Sequence variants of a nanobody against a DUF4399 protein

The target was a bacterial DUF4399 domain-containing protein, and the sequence used may represent just one domain of it. The site lay across several of its beta strands and their neighboring loops, a surface with a mix of charged, polar and hydrophobic side chains.

Target sequence: MQKFKLKMLVLSMGLALAPSLATAGEHTGKDHTGPYFISPKNGETVSSTFTVVMGIEAMKVHKAGEIIEGTGHHHLIIDGAYVPEHKAVPADKQHIHFGKGQTETEVTLSPGKHTLTLQFANGIHQSYGKKMSTTIEVNVK

Starting nanobody sequence: QLQLVESGGGLVQAGGSMRLSCAASRNIDTYWVGWHRQAPGKQRELVAKIADDDTYYADSVKGRFTISRDNTKNTVYLQMNSLKVEDTAVYYCAAQDWYDGDRYWGQGTQVTVSS

Backbone model:
């Protein structure tokens, strides 16, 4: 059941952006302004506990608290859709907030196919909408 | 900082029962909590998890194991019945808060099922 690609063998030292990322440039939309998964990649098979690494180019990641122009933080949505612009991202078992400015986390999912959606939102958790979101599929063993 | 402490492991004969407890140092209402196990030479695998009233069980334990939660004691239990030698492993409790994404692991408790 478990097959961690060794994204875990990722050297968190710069060079070693994981061996698992062979793809230059992720395709999350036509202009890549939204958040994207550094890992896992769309369609990847992962173990039940795996690492999600989240990137964004258009804004800076900042902890939650106050609205600061040009900043926000990541949210991971399990088996759910993006959050419409201006709506607050829910906080529940399907919507995990990374309000300390985290850009990576371990997650645990049951075996089977899941969708993972990244949603960027401002310091009071209001969504920046669909263009600041990205969805991939993973196969959890 | 959430601390998770597993207890209840030990030696049991095949066919027997055992109950593991995962005591949390604070309220865990906004967390999912899961039991994982790692047998010698194998990767850690999810056995069961609970979030609110939603539960999941690995196919290998369905019908034999039951996960439950007592929020008044901040404790999650794994009742293990009809134990098999293949259930021998270190069992770990893990939790993750959906409000801030923090994730925690316990130290593990050994379960050994003898034939």
């Amino acid at each position: 059941m478990q097959k961690f690609k060794l994204k875990m063998l990722v050297l968190s030292m710069g060079l070693a952006l994981a061996p698992s990322l062979a793809t230059a440039g992720e395709h999350t939309g036509k202009d890549h302004t939204g958040p994207y998964f550094i890992s896992p990649k769309n369609g990847e098979t992962v173990s039940s506990t795996f690492t999600v690494v989240m990137g964004i180019e258009a804004m800076k990641v900042h902890k939650a608290g106050e609205i600061i122009e040009g900043t926000g933080h990541h949210h991971l949505i399990i088996d759910g859709a993006y959050v419409p612009e201006h709506k607050a991202v829910p906080a529940d078992k399907q919507h995990i907030h990374f309000g300390k400015g985290q850009t990576e986390t371990e997650v645990t999912l049951s075996p089977g196919k899941h969708t993972l959606t990244l949603q960027f939102a401002n310091g009071i958790h209001q969504s920046y909408g669909k263009k600041m979101s990205t969805t991939i599929e993973v196969n959890v063993k | 900082q959430l601390q998770l402490v597993e207890s209840g492991g030990g030696l049991v004969q095949a066919g027997g029962s055992m109950r593991l407890s995962c005591a949390a140092s604070r309220n865990i209402d906004t967390y999912w909590v899961g039991w994982h196990r790692q047998a010698p030479g194998k990767q850690r695998e999810l056995v069961a998890k609970i979030a609110d009233d939603d539960t999941y069980y690995a196919d290998s334990v369905k019908g034999r194991f039951t996960i439950s939660r007592d929020n008044t004691k901040n404790t999650v239990y794994l009742q293990m019945n009809s134990l098999k030698v293949e259930d021998t492993a270190v069992y770990y409790c893990a939790a993750q808060d959906w409000y801030d994404g923090d994730r925690y692991w316990g130290q593990g408790t050994q379960v050994t099922v003898s034939s």

All structures and binding effects described here were computed, and none should be taken as a laboratory result. Residues are numbered sequentially along each chain, without an antibody numbering scheme.

At the start, the nanobody met the target through part of its framework and its three binding loops, CDR1, CDR2 and CDR3. Each trial made one mutation in the parent sequence, meaning the best design up to that point, and was judged against it.

The first trial put glutamate in place of Asp52 in CDR2, and the modelled interface improved. Aspartate had only grazed the target's Lys93, whereas glutamate formed a salt bridge with it. The extra methylene group probably brought the same negative charge within reach. Glu52 was carried forward.

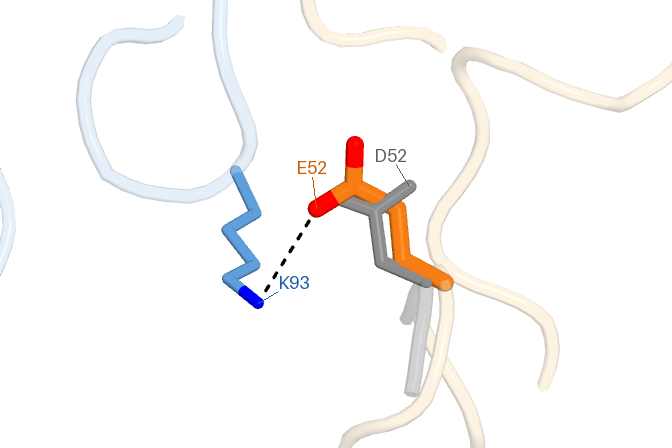
Glutamate (orange, the new side chain) in place of Asp52 (gray, the old one), with the target's Lys93 in blue. In every panel, a dashed line is a polar contact in that particular model; some don't hold up in repeat predictions, and the text doesn't count them.

With proline in place of Lys49 in CDR2, predicted binding was greatly reduced. Lysine had hydrogen-bonded to the backbone of the target's Thr108. Proline made no lasting contact, and the binder's Tyr56 also came away from the target's Pro111. Proline restricts the backbone and lacks an amide hydrogen, so it may have distorted the local structure.

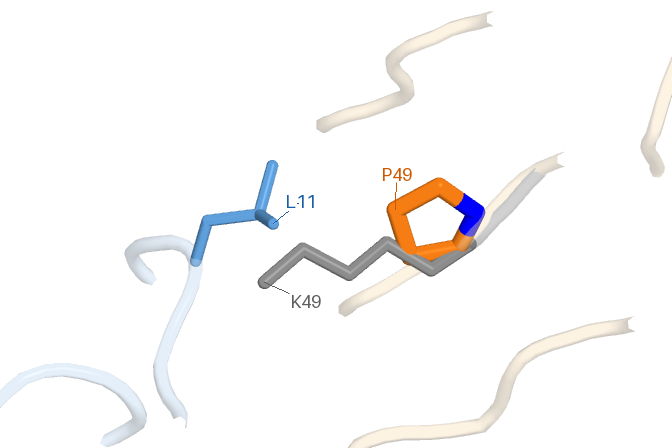
Proline in place of Lys49, with the old binder laid onto the new pose and the target's Leu11 drawn.

Phenylalanine in place of Trp32 in CDR1 underperformed badly in silico. In the parent sequence, tryptophan now lay against the target's Lys93 and hydrogen-bonded to its backbone. Phenylalanine touched the target's Lys93 and Ile96, but its ring has no NH to donate. That missing bond may explain the result, together with the loss of another between the binder's Trp105 and the target's Glu106.

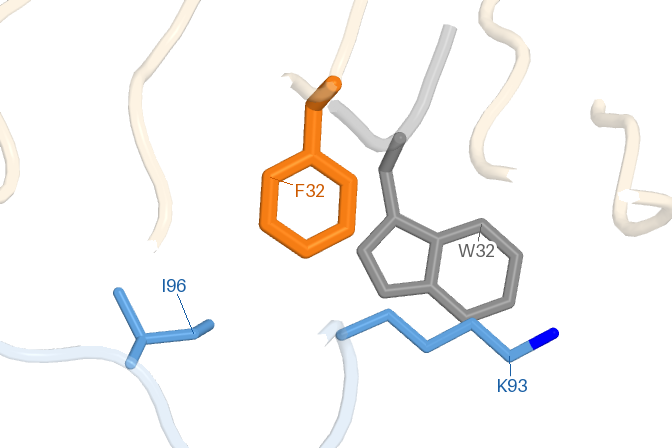
Phenylalanine in place of Trp32, beside the target's Lys93 and Ile96.

Alanine in place of Gly101 in CDR3 was predicted to be highly damaging. Glycine had shared a backbone-to-backbone hydrogen bond with the target's His97, and the alanine variant could not be placed reliably. Such a close approach may leave no room for a methyl group, or may require backbone angles that favor glycine.

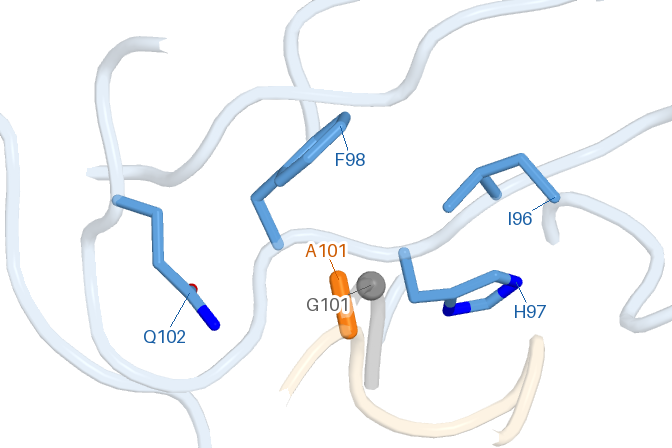
Alanine in place of Gly101, with the target's Ile96, His97, Phe98 and Gln102.

Glycine in place of Asp102, also in CDR3, reduced predicted binding. Aspartate had formed a salt bridge with the target's Lys100 and a hydrogen bond with its Gln102, while glycine merely brushed Gln102. A new hydrogen bond from the binder's Trp98 to the backbone of the target's Ala91 apparently did not compensate.

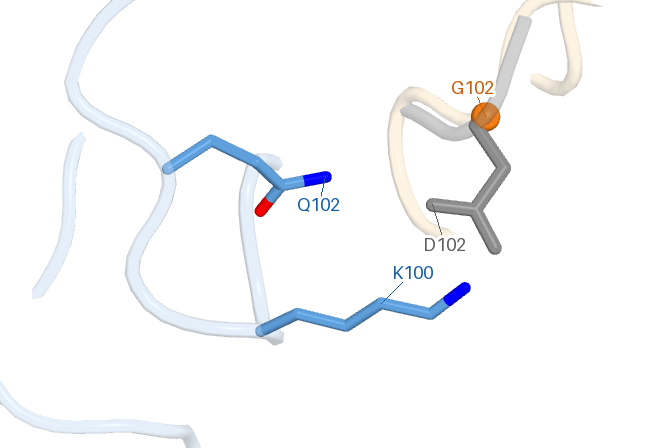
Glycine in place of Asp102, near the target's Lys100 and Gln102.

When a trial put lysine in place of Arg103 in CDR3, the modelled interface deteriorated sharply. Lysine kept the salt bridge to the target's Glu106, but lost arginine's packing there and its hydrogen bond to the target's Thr108. The binder's Gln96 and Trp105 also lost hydrogen bonds to Glu106, and its Tyr56 left the target's Pro111. Positive charge alone seemed a poor substitute for arginine's broad guanidinium group.

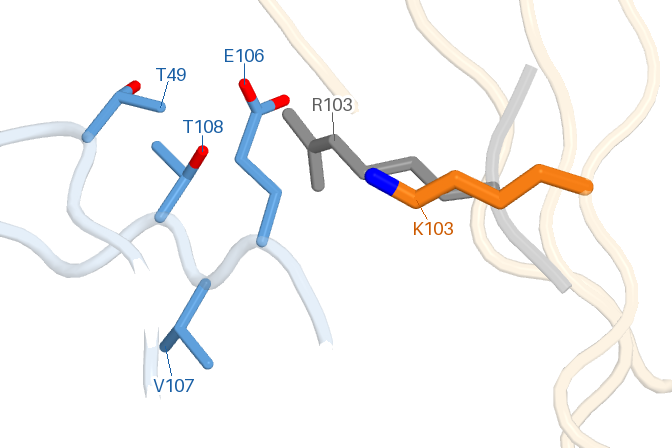
Lysine in place of Arg103, with the target's Thr49, Glu106, Val107 and Thr108.

Isoleucine in place of Gln96 in CDR3 made the nanobody far less likely to bind, by the model. Glutamine had hydrogen-bonded to the target's Thr105 and the backbone of its Glu106. The variant had no dependable binding position, plausibly because a branched hydrocarbon cannot satisfy those polar partners.

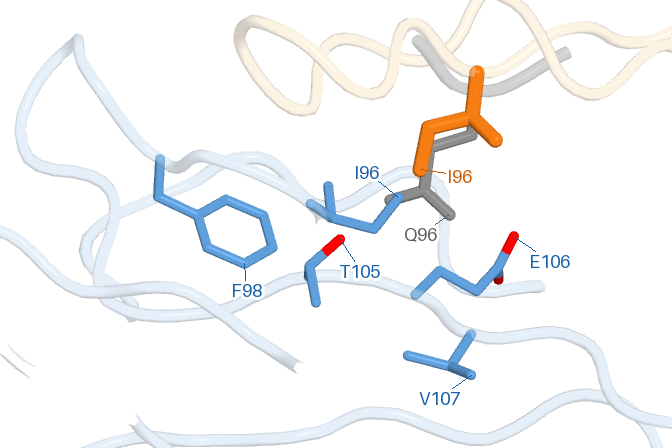
Isoleucine in place of Gln96, among the target's Ile96, Phe98, Thr105, Glu106 and Val107.

Glycine in place of Tyr56 in CDR2 outperformed the parent sequence in silico. The tyrosine had rested on the target's Ser110 and Pro111, whereas glycine hardly reached Ser110. Meanwhile, the backbone of the binder's framework residue Leu46 gained a hydrogen bond to the target's Ser48. Removing the ring may have let the nanobody settle differently, though the contacts at position 56 did not explain the gain. Gly56 joined Glu52 in the parent sequence.

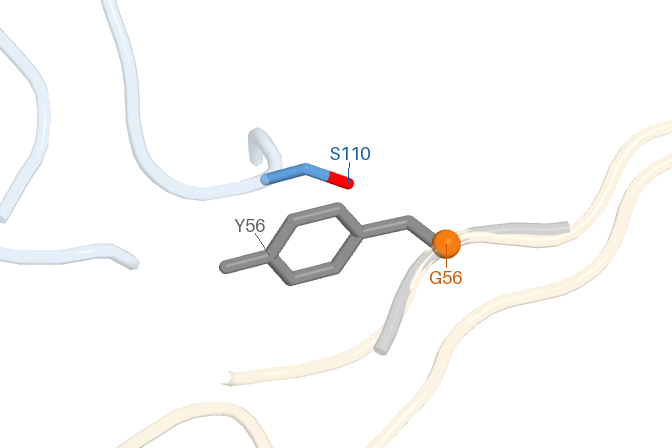
Glycine in place of Tyr56, near the target's Ser110, with the old binder laid onto the new pose.

Tyrosine in place of Arg103 in CDR3 greatly reduced predicted binding. It lay against the target's Glu106 and Thr108 and kept the hydrogen bond to Thr108, but could not form the salt bridge. Taken with the lysine variant, this suggested that the position needed both charge and hydrogen-bonding reach, which arginine supplied together.

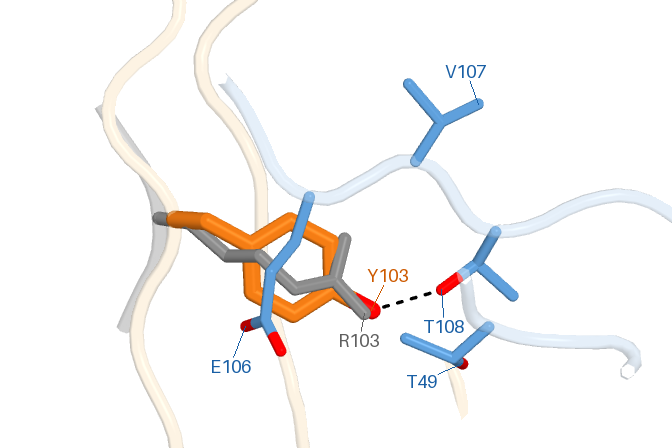
Tyrosine in place of Arg103, with the target's Thr49, Glu106, Val107 and Thr108.

Glutamate in place of Tyr99 in CDR3 was predicted to be advantageous. Tyrosine had leaned on the target's Ala91, while glutamate made only glancing contact with the target's Ala91 and His97. No new bond accounted for the improvement, although a charged side chain may suit a position with so little packing. Glu99 was kept in the parent sequence.

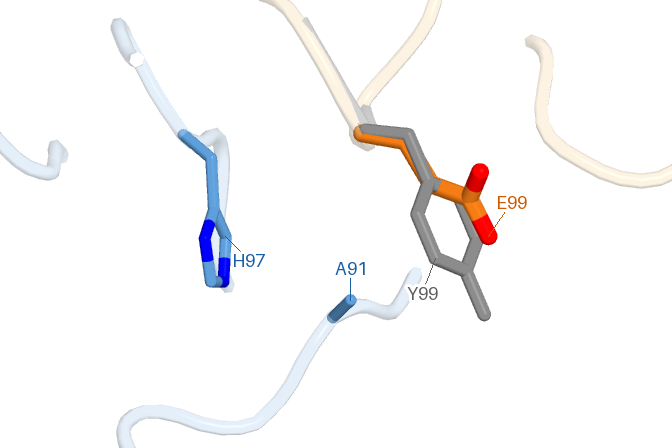
Glutamate in place of Tyr99, beside the target's Ala91 and His97.

With glycine in place of Asp54 in CDR2, the modelled interface deteriorated severely. Aspartate had sat against the target's Lys93 and formed a salt bridge with it, and without it the nanobody's placement became uncertain. The binder's nearby Glu52 was apparently not enough on its own, and glycine may also have loosened the loop.

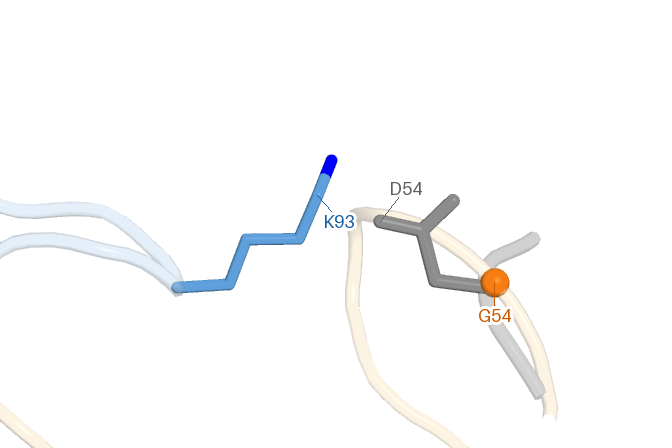
Glycine in place of Asp54, near the target's Lys93, with the variant laid onto the earlier design's pose.

Tyrosine in place of Trp98 in CDR3 underperformed in silico. Both residues nestled against the target's Ala91, Asp92, Lys93 and Ile96 and made a backbone hydrogen bond with its His97. The binder's Glu52 even gained packing against Lys93. The contacts therefore left the decline unexplained, though the larger indole may have covered this patch more fully.

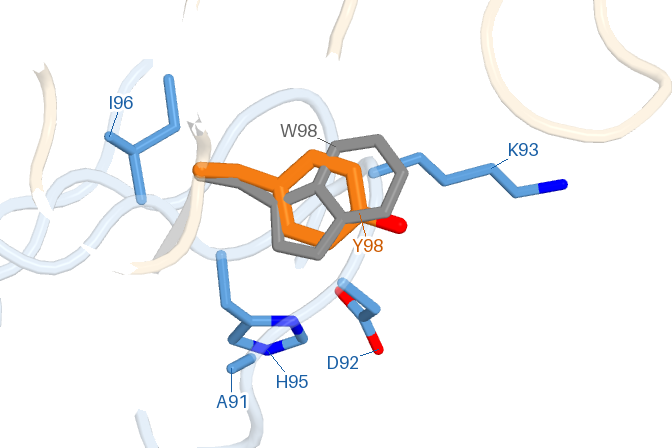
Tyrosine in place of Trp98, with the target's Ala91, Asp92, Lys93, His95 and Ile96.

Leucine in place of Lys49 in CDR2 left predicted binding essentially unchanged. By then, lysine was touching the target's Leu109 as well as bonding to the backbone of its Thr108. Leucine lay against both without that bond, and the binder's Leu46 lost its hydrogen bond to the target's Ser48. Nonpolar contact seemed to make up the difference, but the parent sequence kept lysine.

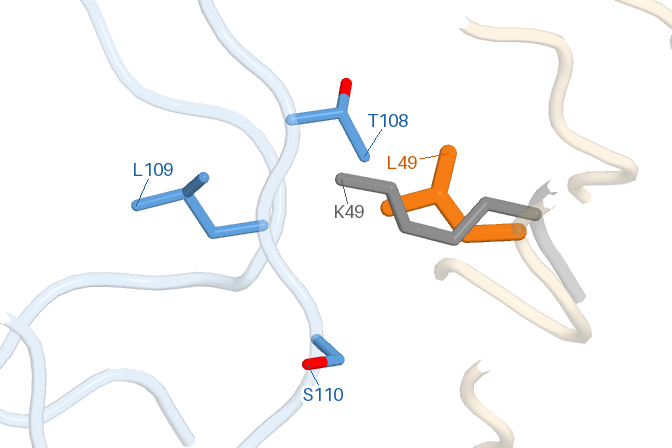
Leucine in place of Lys49, beside the target's Thr108, Leu109 and Ser110.

Proline in place of Gly56 in CDR2 was predicted to be very damaging. Glycine had only skimmed the target's Ser110, yet the proline variant had no well-defined position on the target. With so little contact to lose, the likelier cause was a backbone that could not accommodate proline's ring.

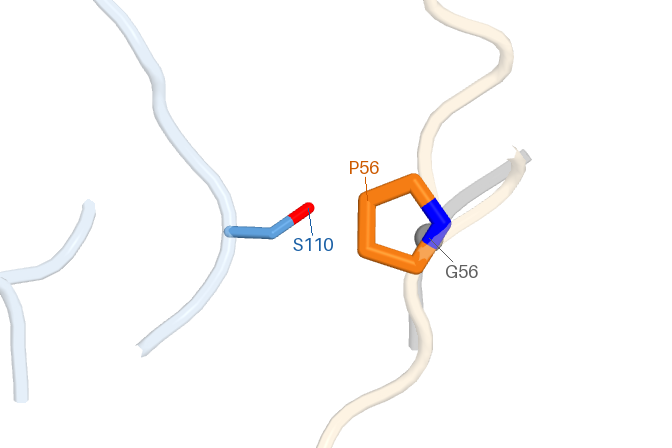
Proline in place of Gly56, near the target's Ser110, with the variant laid onto the earlier design's pose.

A variant with phenylalanine in place of Lys49 in CDR2 was much less likely to bind, by the model. Where lysine had engaged the target's Thr108 and Leu109, no trustworthy arrangement emerged. Since leucine had been tolerated, the rigid bulk of the ring was a more plausible culprit than the loss of charge.

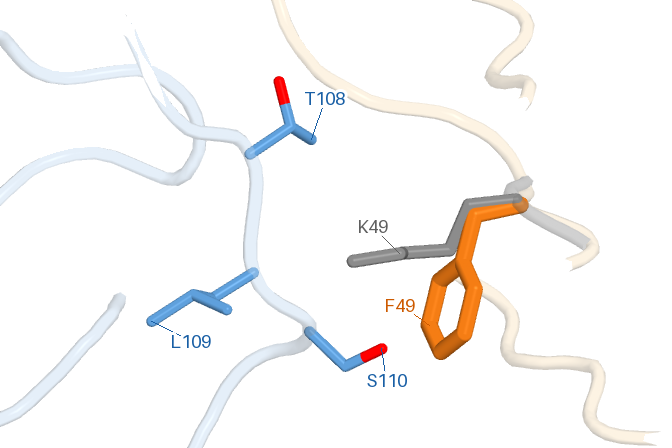
Phenylalanine in place of Lys49, laid onto the earlier design's pose beside the target's Thr108, Leu109 and Ser110.

Alanine in place of Trp98 in CDR3 cut predicted binding steeply. It removed the ring that had covered the target's Ala91, Asp92, Lys93 and Ile96, and the model could not settle on a complex. The order of tryptophan, then tyrosine, then alanine suggested that this patch rewarded a broad aromatic surface.

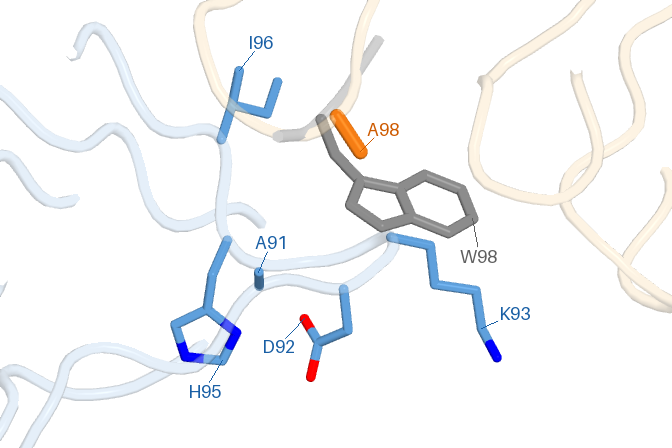
Alanine in place of Trp98, laid onto the earlier design's pose with the target's Ala91, Asp92, Lys93, His95 and Ile96.

Glutamate in place of Gly101 in CDR3 underperformed by a wide margin in silico. Glycine's backbone had paired with the target's His97, but this variant, like the alanine one, could not be positioned with any certainty. Both results pointed to a spot with little tolerance for a side chain, small or charged.

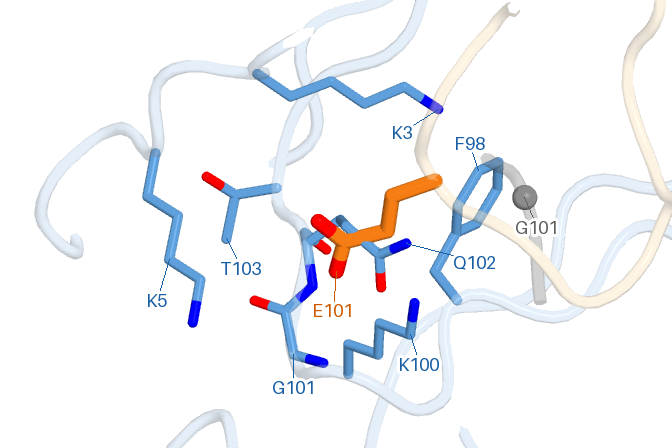
Glutamate in place of Gly101, laid onto the earlier design's pose with target residues including Phe98, Lys100 and Gln102.

With tyrosine in place of Asp100 in CDR3, the modelled interface deteriorated. The binder's backbone still hydrogen-bonded to the target's Gln102, but the packing and salt bridge with the target's Lys100 were gone. As at binder position 102, that lysine appeared to favor an acidic partner.

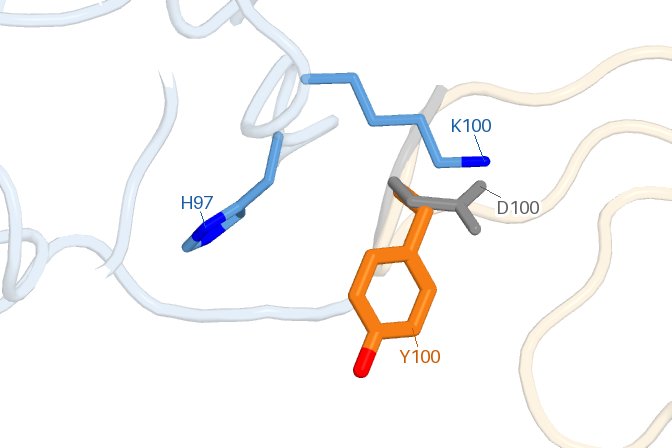
Tyrosine in place of Asp100, near the target's His97 and Lys100.

The best design overall carried glutamate in place of Asp52, glycine in place of Tyr56 and glutamate in place of Tyr99. It far outperformed the starting nanobody in silico, and its interface was predicted with confidence.

Final sequence: QLQLVESGGGLVQAGGSMRLSCAASRNIDTYWVGWHRQAPGKQRELVAKIAEDDTGYADSVKGRFTISRDNTKNTVYLQMNSLKVEDTAVYYCAAQDWEDGDRYWGQGTQVTVSS

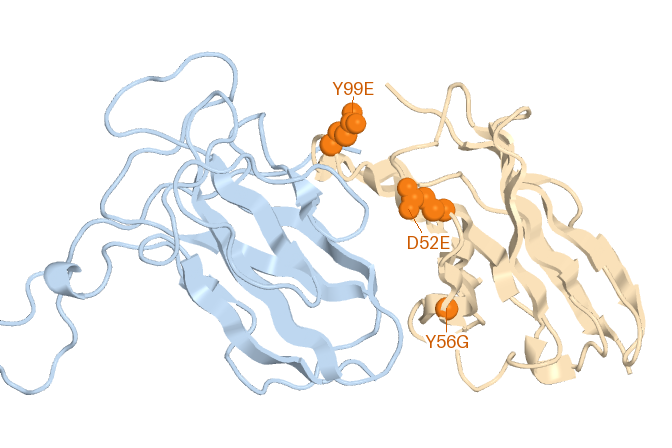
The whole final complex, with the target in pale blue, the binder in pale orange and the side chains that differ from the start as orange spheres.

Against this target, the predictions favored a binder that met two loop lysines with acidic side chains: Glu52 and Asp54 for the target's Lys93, and Asp100 and Asp102 for its Lys100. They favored tryptophan at binder position 98 for broad packing, and at 32 for packing combined with a hydrogen bond. Along the target's strands, they preferred the binder's Gly101 against His97, its Gln96 for hydrogen bonds to Thr105 and Glu106, and its Arg103 to span Glu106 and Thr108.

Elsewhere on the binder, the model accepted lysine or leucine at 49, and preferred glycine at 56 and glutamate at 99 to the original tyrosines. The predictions argued against proline at 49 or 56, phenylalanine at 49, a side chain at 101, shrinking either of the tryptophans at 32 and 98, and giving up the salt bridges. Even similar-looking substitutes, such as lysine at 103 or phenylalanine at 32, carried a large predicted cost.